A small helical binder faces a mixed chemical problem on this target, a Crp/Fnr family transcriptional regulator from Gammaproteobacteria. The site combines greasy, polar and charged side chains, and burying a polar group costs energy unless a partner replaces the water it loses. All complexes here are computer models, and all outcomes are predictions rather than measurements.

Target sequence: MKLSFIDFLQQQGFSPEQASELNRQSEPIALAPRTIFMRQGDKVEYLYFVSEGLCQASYHTPEGKKFSKEFYWSGDCIVNFQSLLKQQHSPYALETLSASSLVRLPVAQVQLWRQQNHPCYQHLLETQLLYKENKERFMLLHTPQERYQLFSQQFPELTQQLTDYQLAAYIGITPISLSRIKKRLEVNKG

Starting binder: RAKEEYEKAKKNYEDYAKFVAEELKKASDGSDSLFDEGDLEQMLFNLKKLELIYKQAKARYEREQ

Predicted complex (target, then binder):
Amino acid sequence: MKLSFIDFLQQQGFSPEQASELNRQSEPIALAPRTIFMRQGDKVEYLYFVSEGLCQASYHTPEGKKFSKEFYWSGDCIVNFQSLLKQQHSPYALETLSASSLVRLPVAQVQLWRQQNHPCYQHLLETQLLYKENKERFMLLHTPQERYQLFSQQFPELTQQLTDYQLAAYIGITPISLSRIKKRLEVNKG
Amino acid sequence: RAKEEYEKAKKNYEDYAKFVAEELKKASDGSDSLFDEGDLEQMLFNLKKLELIYKQAKARYEREQ
Repeated sequence: MKLSFIDFLQQQGFSPEQASELNRQSEPIALAPRTIFMRQGDKVEYLYFVSEGLCQASYHTPEGKKFSKEFYWSGDCIVNFQSLLKQQHSPYALETLSASSLVRLPVAQVQLWRQQNHPCYQHLLETQLLYKENKERFMLLHTPQERYQLFSQQFPELTQQLTDYQLAAYIGITPISLSRIKKRLEVNKG
Repeated sequence: RAKEEYEKAKKNYEDYAKFVAEELKKASDGSDSLFDEGDLEQMLFNLKKLELIYKQAKARYEREQ
């Protein structure tokens, strides 16, 4: 089901009139699975809202290795704070993993919010900071088996959508380790 | 179909709400849990997203009746 961008904006504290104007400045886009919609090294032009679907942010090394940075799904807002704060091109790529409906808003609007000290900018930044802090704690304080158990309980729908390879990459283990963990847990449930 | 989306969204929201309530109770009474305070914060954020999906699915279903 496609989520409303206007409803999301009102949740962020915009009036109906403000949300309607921002929505008019925005553009809906529909993307097939496995579509790269921001390349590493690109000029960052947009904020993205995920109305429906699953997207991945990734880093690519000069040697061609790909590392999963983050997943985004329905209801998430993607802001490239690294590029925004350092005035540089994107250090990561964005790609759809499933057929996705996105809404893109010019990043210039986020810059205006930052310059004006708008509460929405502060909220977006604090939400991202808390997410990163919680992910770091998750990675440092839990064993591989605990990370799988916690992730699968916290994100049941996402767990069903991700491949084992993608899930293993997100929780910082190998696909082989994940397979062994899942097998062990199935035997222990039995 | 709108009915199926509504029923799925309702079930997902209600099941997750029950799960969150159980984990909050464990935190309150000191019971054993794998989830810490940061995990609970993420779970509350996820619950708000599921509630939004449920409310939008319900409104869509009701309009199509």

Every change is made to the binder and compared with the baseline, the best design so far.

## Trial 1: L34F/F35Q

What does L34F/F35Q do in the loop between the binder's two helices? The starting design has no reliable placement, so Leu34 and Phe35 have no assignable contacts.

Result: The variant ranks lower. Its placement is also uncertain, leaving no contacts to explain why.

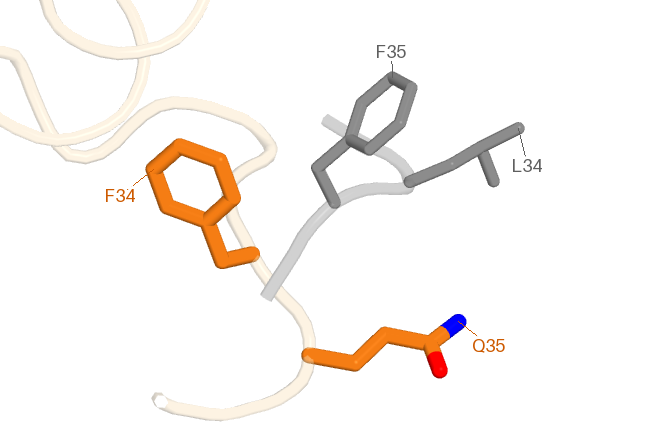
L34F/F35Q, with no target residue near enough to draw; close-ups show old side chains in gray, new ones in orange and target residues in blue. The close-ups each come from a single predicted structure, whose polar contacts are dashed; the discussion ignores those that don't recur across predictions.

## Trial 2: N12R

Does N12R, a positive charge in the first helix, matter? Asn12 has no established partner.

Result: The ranking is essentially unchanged, and the change is dropped. Arg12 forms a salt bridge with target Glu157, apparently not enough on its own here.

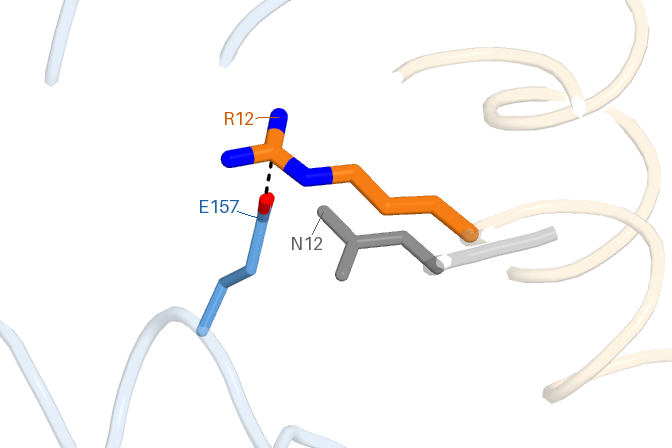
N12R with target Glu157.

## Trial 3: F45W/R60D

How does F45W/R60D, a larger ring and a reversed charge in the second helix, fare? The partners of Phe45 and Arg60 are still undefined.

Result: The pair is predicted to destabilize the complex. No dependable pose emerges, and neither change can be singled out.

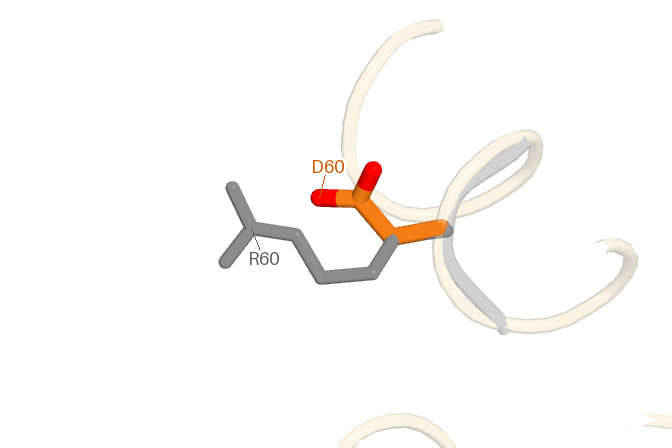
R60D, with no target residue near enough to draw.

## Trial 4: E41D

What follows from E41D, which shortens an acid in the second helix by one carbon? Glu41 has no assignable contacts.

Result: The variant ranks higher and becomes the baseline. The binder now has a defined pose, though Asp41 only grazes target Asn134, too little to explain the gain.

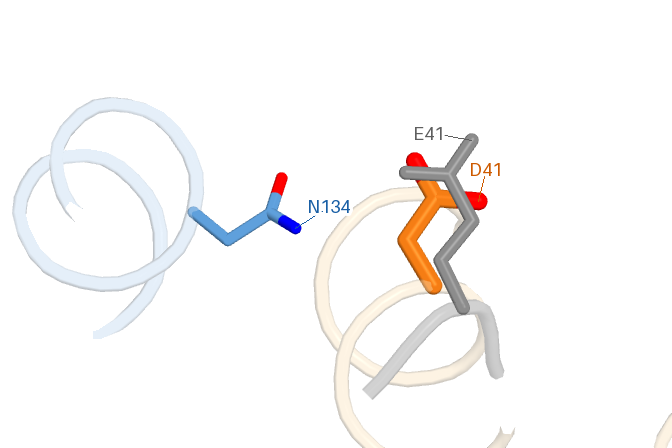
E41D with target Asn134.

## Trial 5: F35I/Q56L

Do the aliphatic side chains of F35I/Q56L suit the site? Binder Phe35 rests against target Leu150, Gln153 and Gln154. Binder Gln56 meets Leu3, Ser4 and Asp7, hydrogen bonding to the Ser4 backbone.

Result: Binding is predicted to weaken sharply. The pose becomes unreliable; losing the broad ring, the hydrogen bond or both may be responsible.

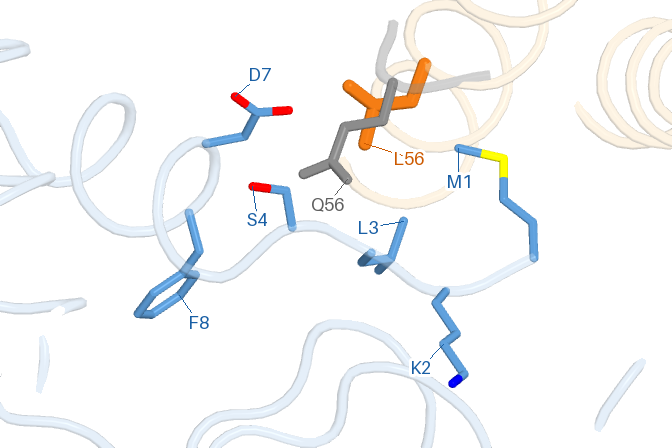
Q56L with target Met1, Lys2, Leu3, Ser4, Asp7 and Phe8.

## Trial 6: F19L/F45Y

What does F19L/F45Y do across the two helices? Binder Phe19 touches target Gln153, while Phe45 lies against Thr127 and Leu130.

Result: The pair is predicted to stabilize the complex, and both changes are kept. Leu19 retains Gln153; Tyr45 contacts Thr127 and Tyr131 and hydrogen bonds to Asp76. Binder Leu34 and Asp39 also gain contacts with Gln149 and Leu150, respectively. A hydroxyl paired with a carboxylate plausibly helps, but neither change is tested alone.

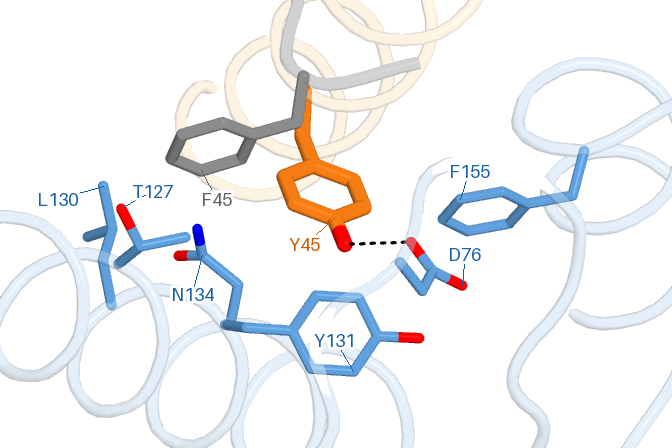
F45Y with target Asp76, Thr127, Leu130, Tyr131, Asn134 and Phe155.

## Trial 7: L50Y

How does L50Y fare in the second helix? Binder Leu50 sits against target Glu157.

Result: Predicted binding strengthens, and Tyr50 joins the baseline. It keeps that contact and adds a hydrogen bond to Glu157, probably suiting the acid better than leucine, which has no side-chain donor.

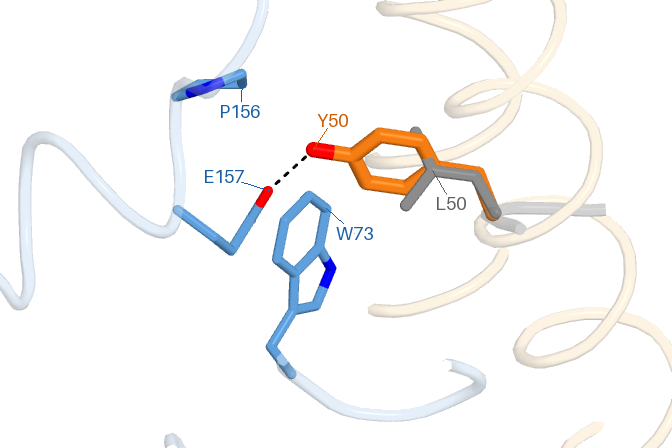
L50Y with target Trp73, Pro156 and Glu157.

## Trial 8: D36S/M43F

What is the effect of D36S/M43F? In the binder's loop, Asp36 forms a salt bridge with target Arg137; in its second helix, Met43 lies against Gln154.

Result: The variant ranks lower. The binder shifts pose, with Ser36 lacking a stable partner and Phe43 meeting target Phe71. Either the lost charge pair or the added bulk could contribute.

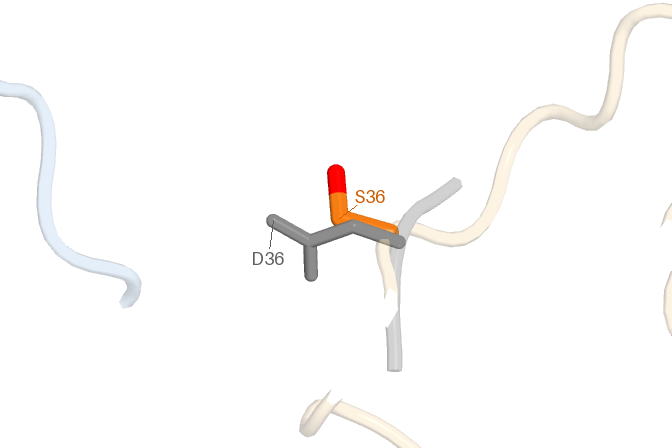
D36S, with no target residue near enough to draw.

## Trial 9: M43F

What does M43F do alone? Binder Met43 again starts against target Gln154.

Result: It is predicted to destabilize the complex. The pose shifts again and Phe43 meets Phe71, suggesting that a rigid ring fits less readily than flexible methionine. The cost of D36S remains unresolved.

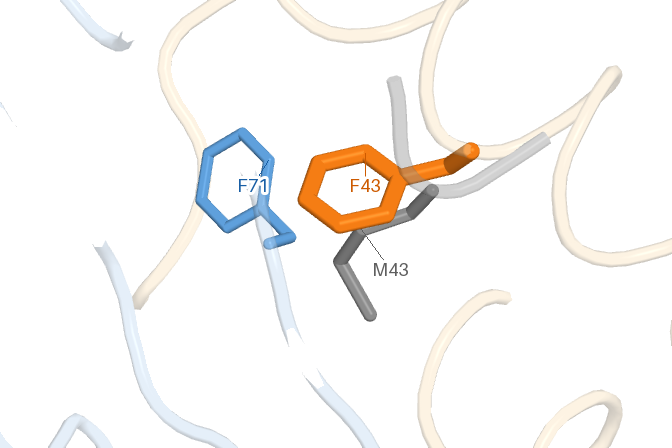
M43F with target Phe71.

## Trial 10: S28D/R60A

How does the complex respond to S28D/R60A? Ser28, in the binder's first helix, has no lasting contact. Arg60 touches target Met1 and hydrogen bonds to the Lys2 backbone.

Result: The design ranks far lower. Neither new residue holds a target contact. Binder Asp39 also loses its packing with His142 and its backbone hydrogen bond to Gln154, and Asn46 loses Phe155. Arg60 may anchor the helix end, although S28D could share the blame.

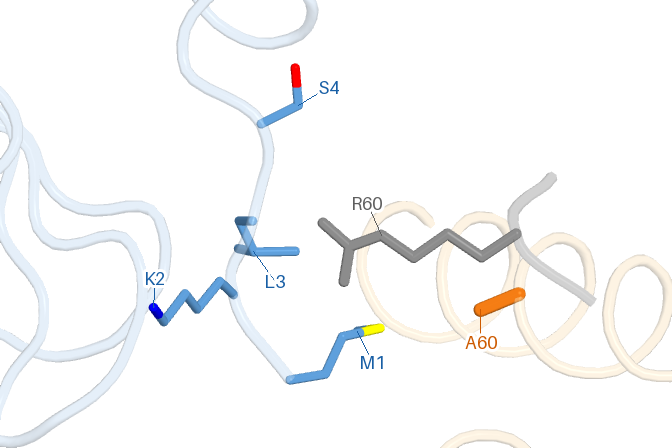
R60A with target Met1, Lys2, Leu3 and Ser4.

## Trial 11: E5M

What happens when E5M removes a charge early in the first helix? Binder Glu5 touches target Met1.

Result: Binding is predicted to weaken. Met5 meets target Gln11 in an altered pose; the new greasy side chain may encourage a less favorable arrangement.

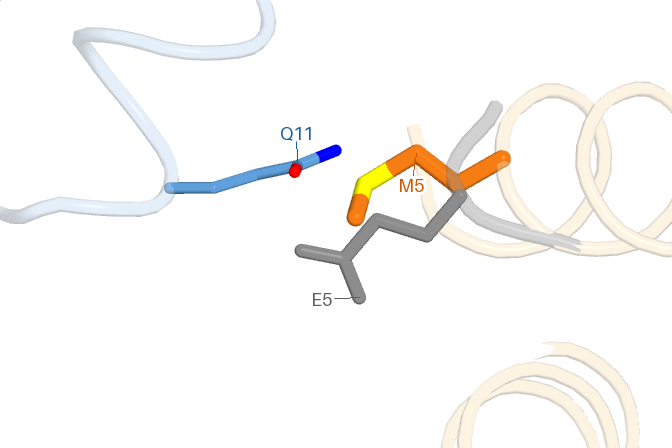
E5M with target Gln11.

## Trial 12: E23Q

Does swapping acid for amide with E23Q matter? Glu23, in the binder's first helix, has no consistent target partner.

Result: The ranking holds about level, and the baseline stays. Gln23 has no partner either, so this charge probably matters little to the interface.

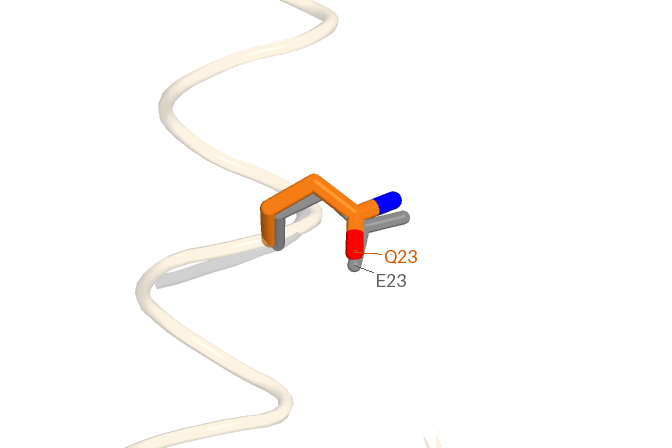
E23Q, with no target residue near enough to draw.

## Trial 13: N12R/Q56A

What does N12R/Q56A bring? Binder Asn12 now hydrogen bonds to target Glu157, while Gln56 contacts Leu3, Ser4 and Asp7 and bonds to the Ser4 backbone.

Result: Predicted binding strengthens, and both changes carry forward. Arg12 forms a salt bridge with Glu157, and Ala56 touches Met1. Binder Asn46 gains Trp73, while Leu52 loses Phe8 and Arg60 loses its bond to Lys2. The charge pair and a small, helix-favoring alanine may both help. N12R alone was neutral on the starting design, but that different background leaves the credit undecided.

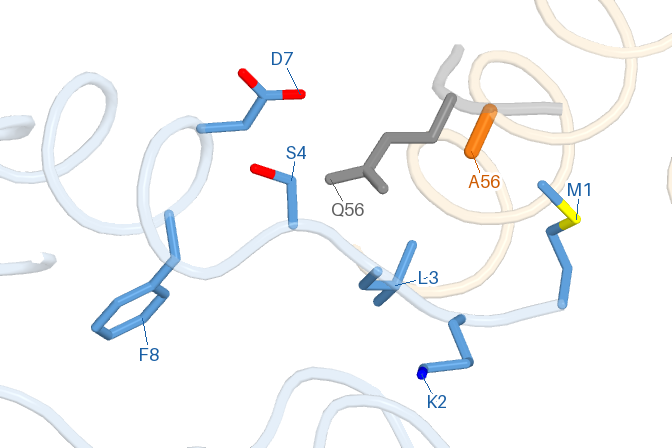
Q56A with target Met1, Lys2, Leu3, Ser4, Asp7 and Phe8.

## Trial 14: M43F

How does M43F fare on this baseline? Binder Met43 still contacts target Gln154.

Result: The variant ranks lower. Phe43 meets Gln153 and Gln154, and binder Gln42 gains Gln154, but Tyr16 loses Pro156 and Tyr50 loses Glu157. The ring seems to fit only at its neighbors' expense.

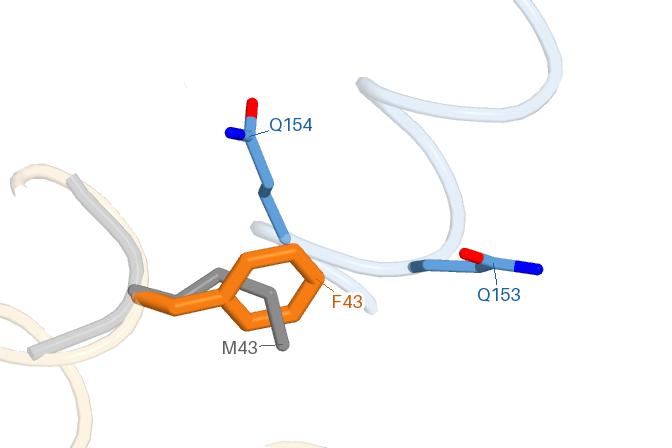
M43F with target Gln153 and Gln154.

## Trial 15: E64S

What does E64S do near the binder's C terminus? Glu64 makes no persistent target contact.

Result: Predicted binding is about the same, and the change is not kept. Ser64 also lacks a partner. Binder Ile53 gains target Met1 while Ala56 and Arg60 lose it, and Asn46 loses Phe155, with no clear net effect.

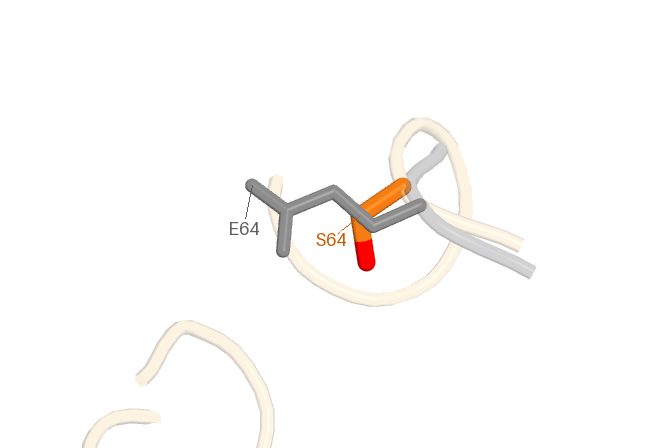
E64S, with no target residue near enough to draw.

## Trial 16: M43F/K48R

What comes of M43F/K48R in the second helix? Binder Met43 contacts target Gln154, and Lys48 has no regular partner.

Result: The pair is predicted to destabilize the complex greatly. The pose changes and Phe43 meets target Phe71. The drop exceeds that of M43F alone, suggesting that Arg48 adds to it, though its lack of stable contacts leaves the reason unclear.

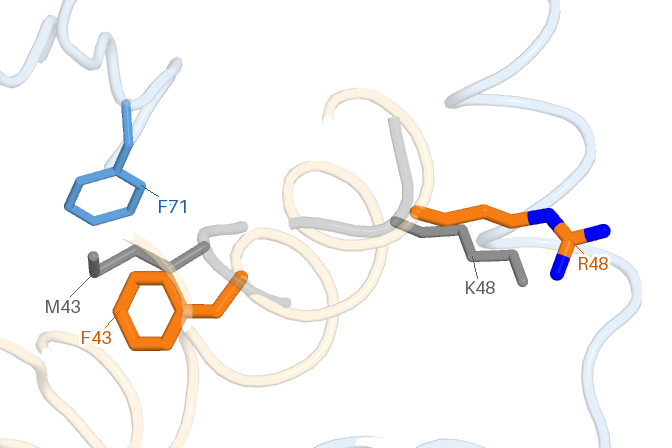
M43F/K48R with target Phe71.

## The resulting design

The best design, from trial 13, carries N12R/F19L/E41D/F45Y/L50Y/Q56A. It ranks far higher than the start, and its interface is confidently predicted.

Final binder: RAKEEYEKAKKRYEDYAKLVAEELKKASDGSDSLFDEGDLDQMLYNLKKYELIYKAAKARYEREQ

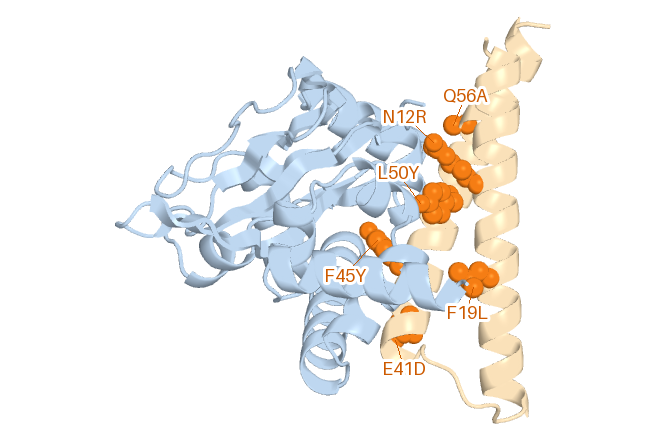
The whole final complex, with the target in pale blue, the binder in pale orange and side chains that differ from the start as orange spheres.

## What this target wants

The predictions favor positive charges and hydrogen-bond donors facing the target's acids. Binder Arg12 pairs with Glu157, while Lys49 and Tyr45 engage Asp76. Tyr50 lies against Trp73 and Glu157, although its earlier hydrogen bond is not evident in the final model. Binder acids serve elsewhere: Asp36 pairs with Arg137, and Asp39 bonds to His142.

Around target Leu150 and Gln154, the models favor hydrophobic Leu34 and Phe35 and flexible Met43, with Tyr16 and Asn46 bonding to the Gln154 backbone. Near the target's N terminus, binder Ile53 covers Leu3, and small Ala56 and Ala57 join long Arg60 against Met1. Many of these positions are never varied alone, so their roles are inferred from contacts.

The predictions argue against phenylalanine at binder position 43 and methionine at 5. Replacing Phe35 or Arg60 also looks risky, though that evidence comes only from paired changes. They favor the shorter acid at 41, for reasons unclear, and show little response to the changes tried at 23 and 64.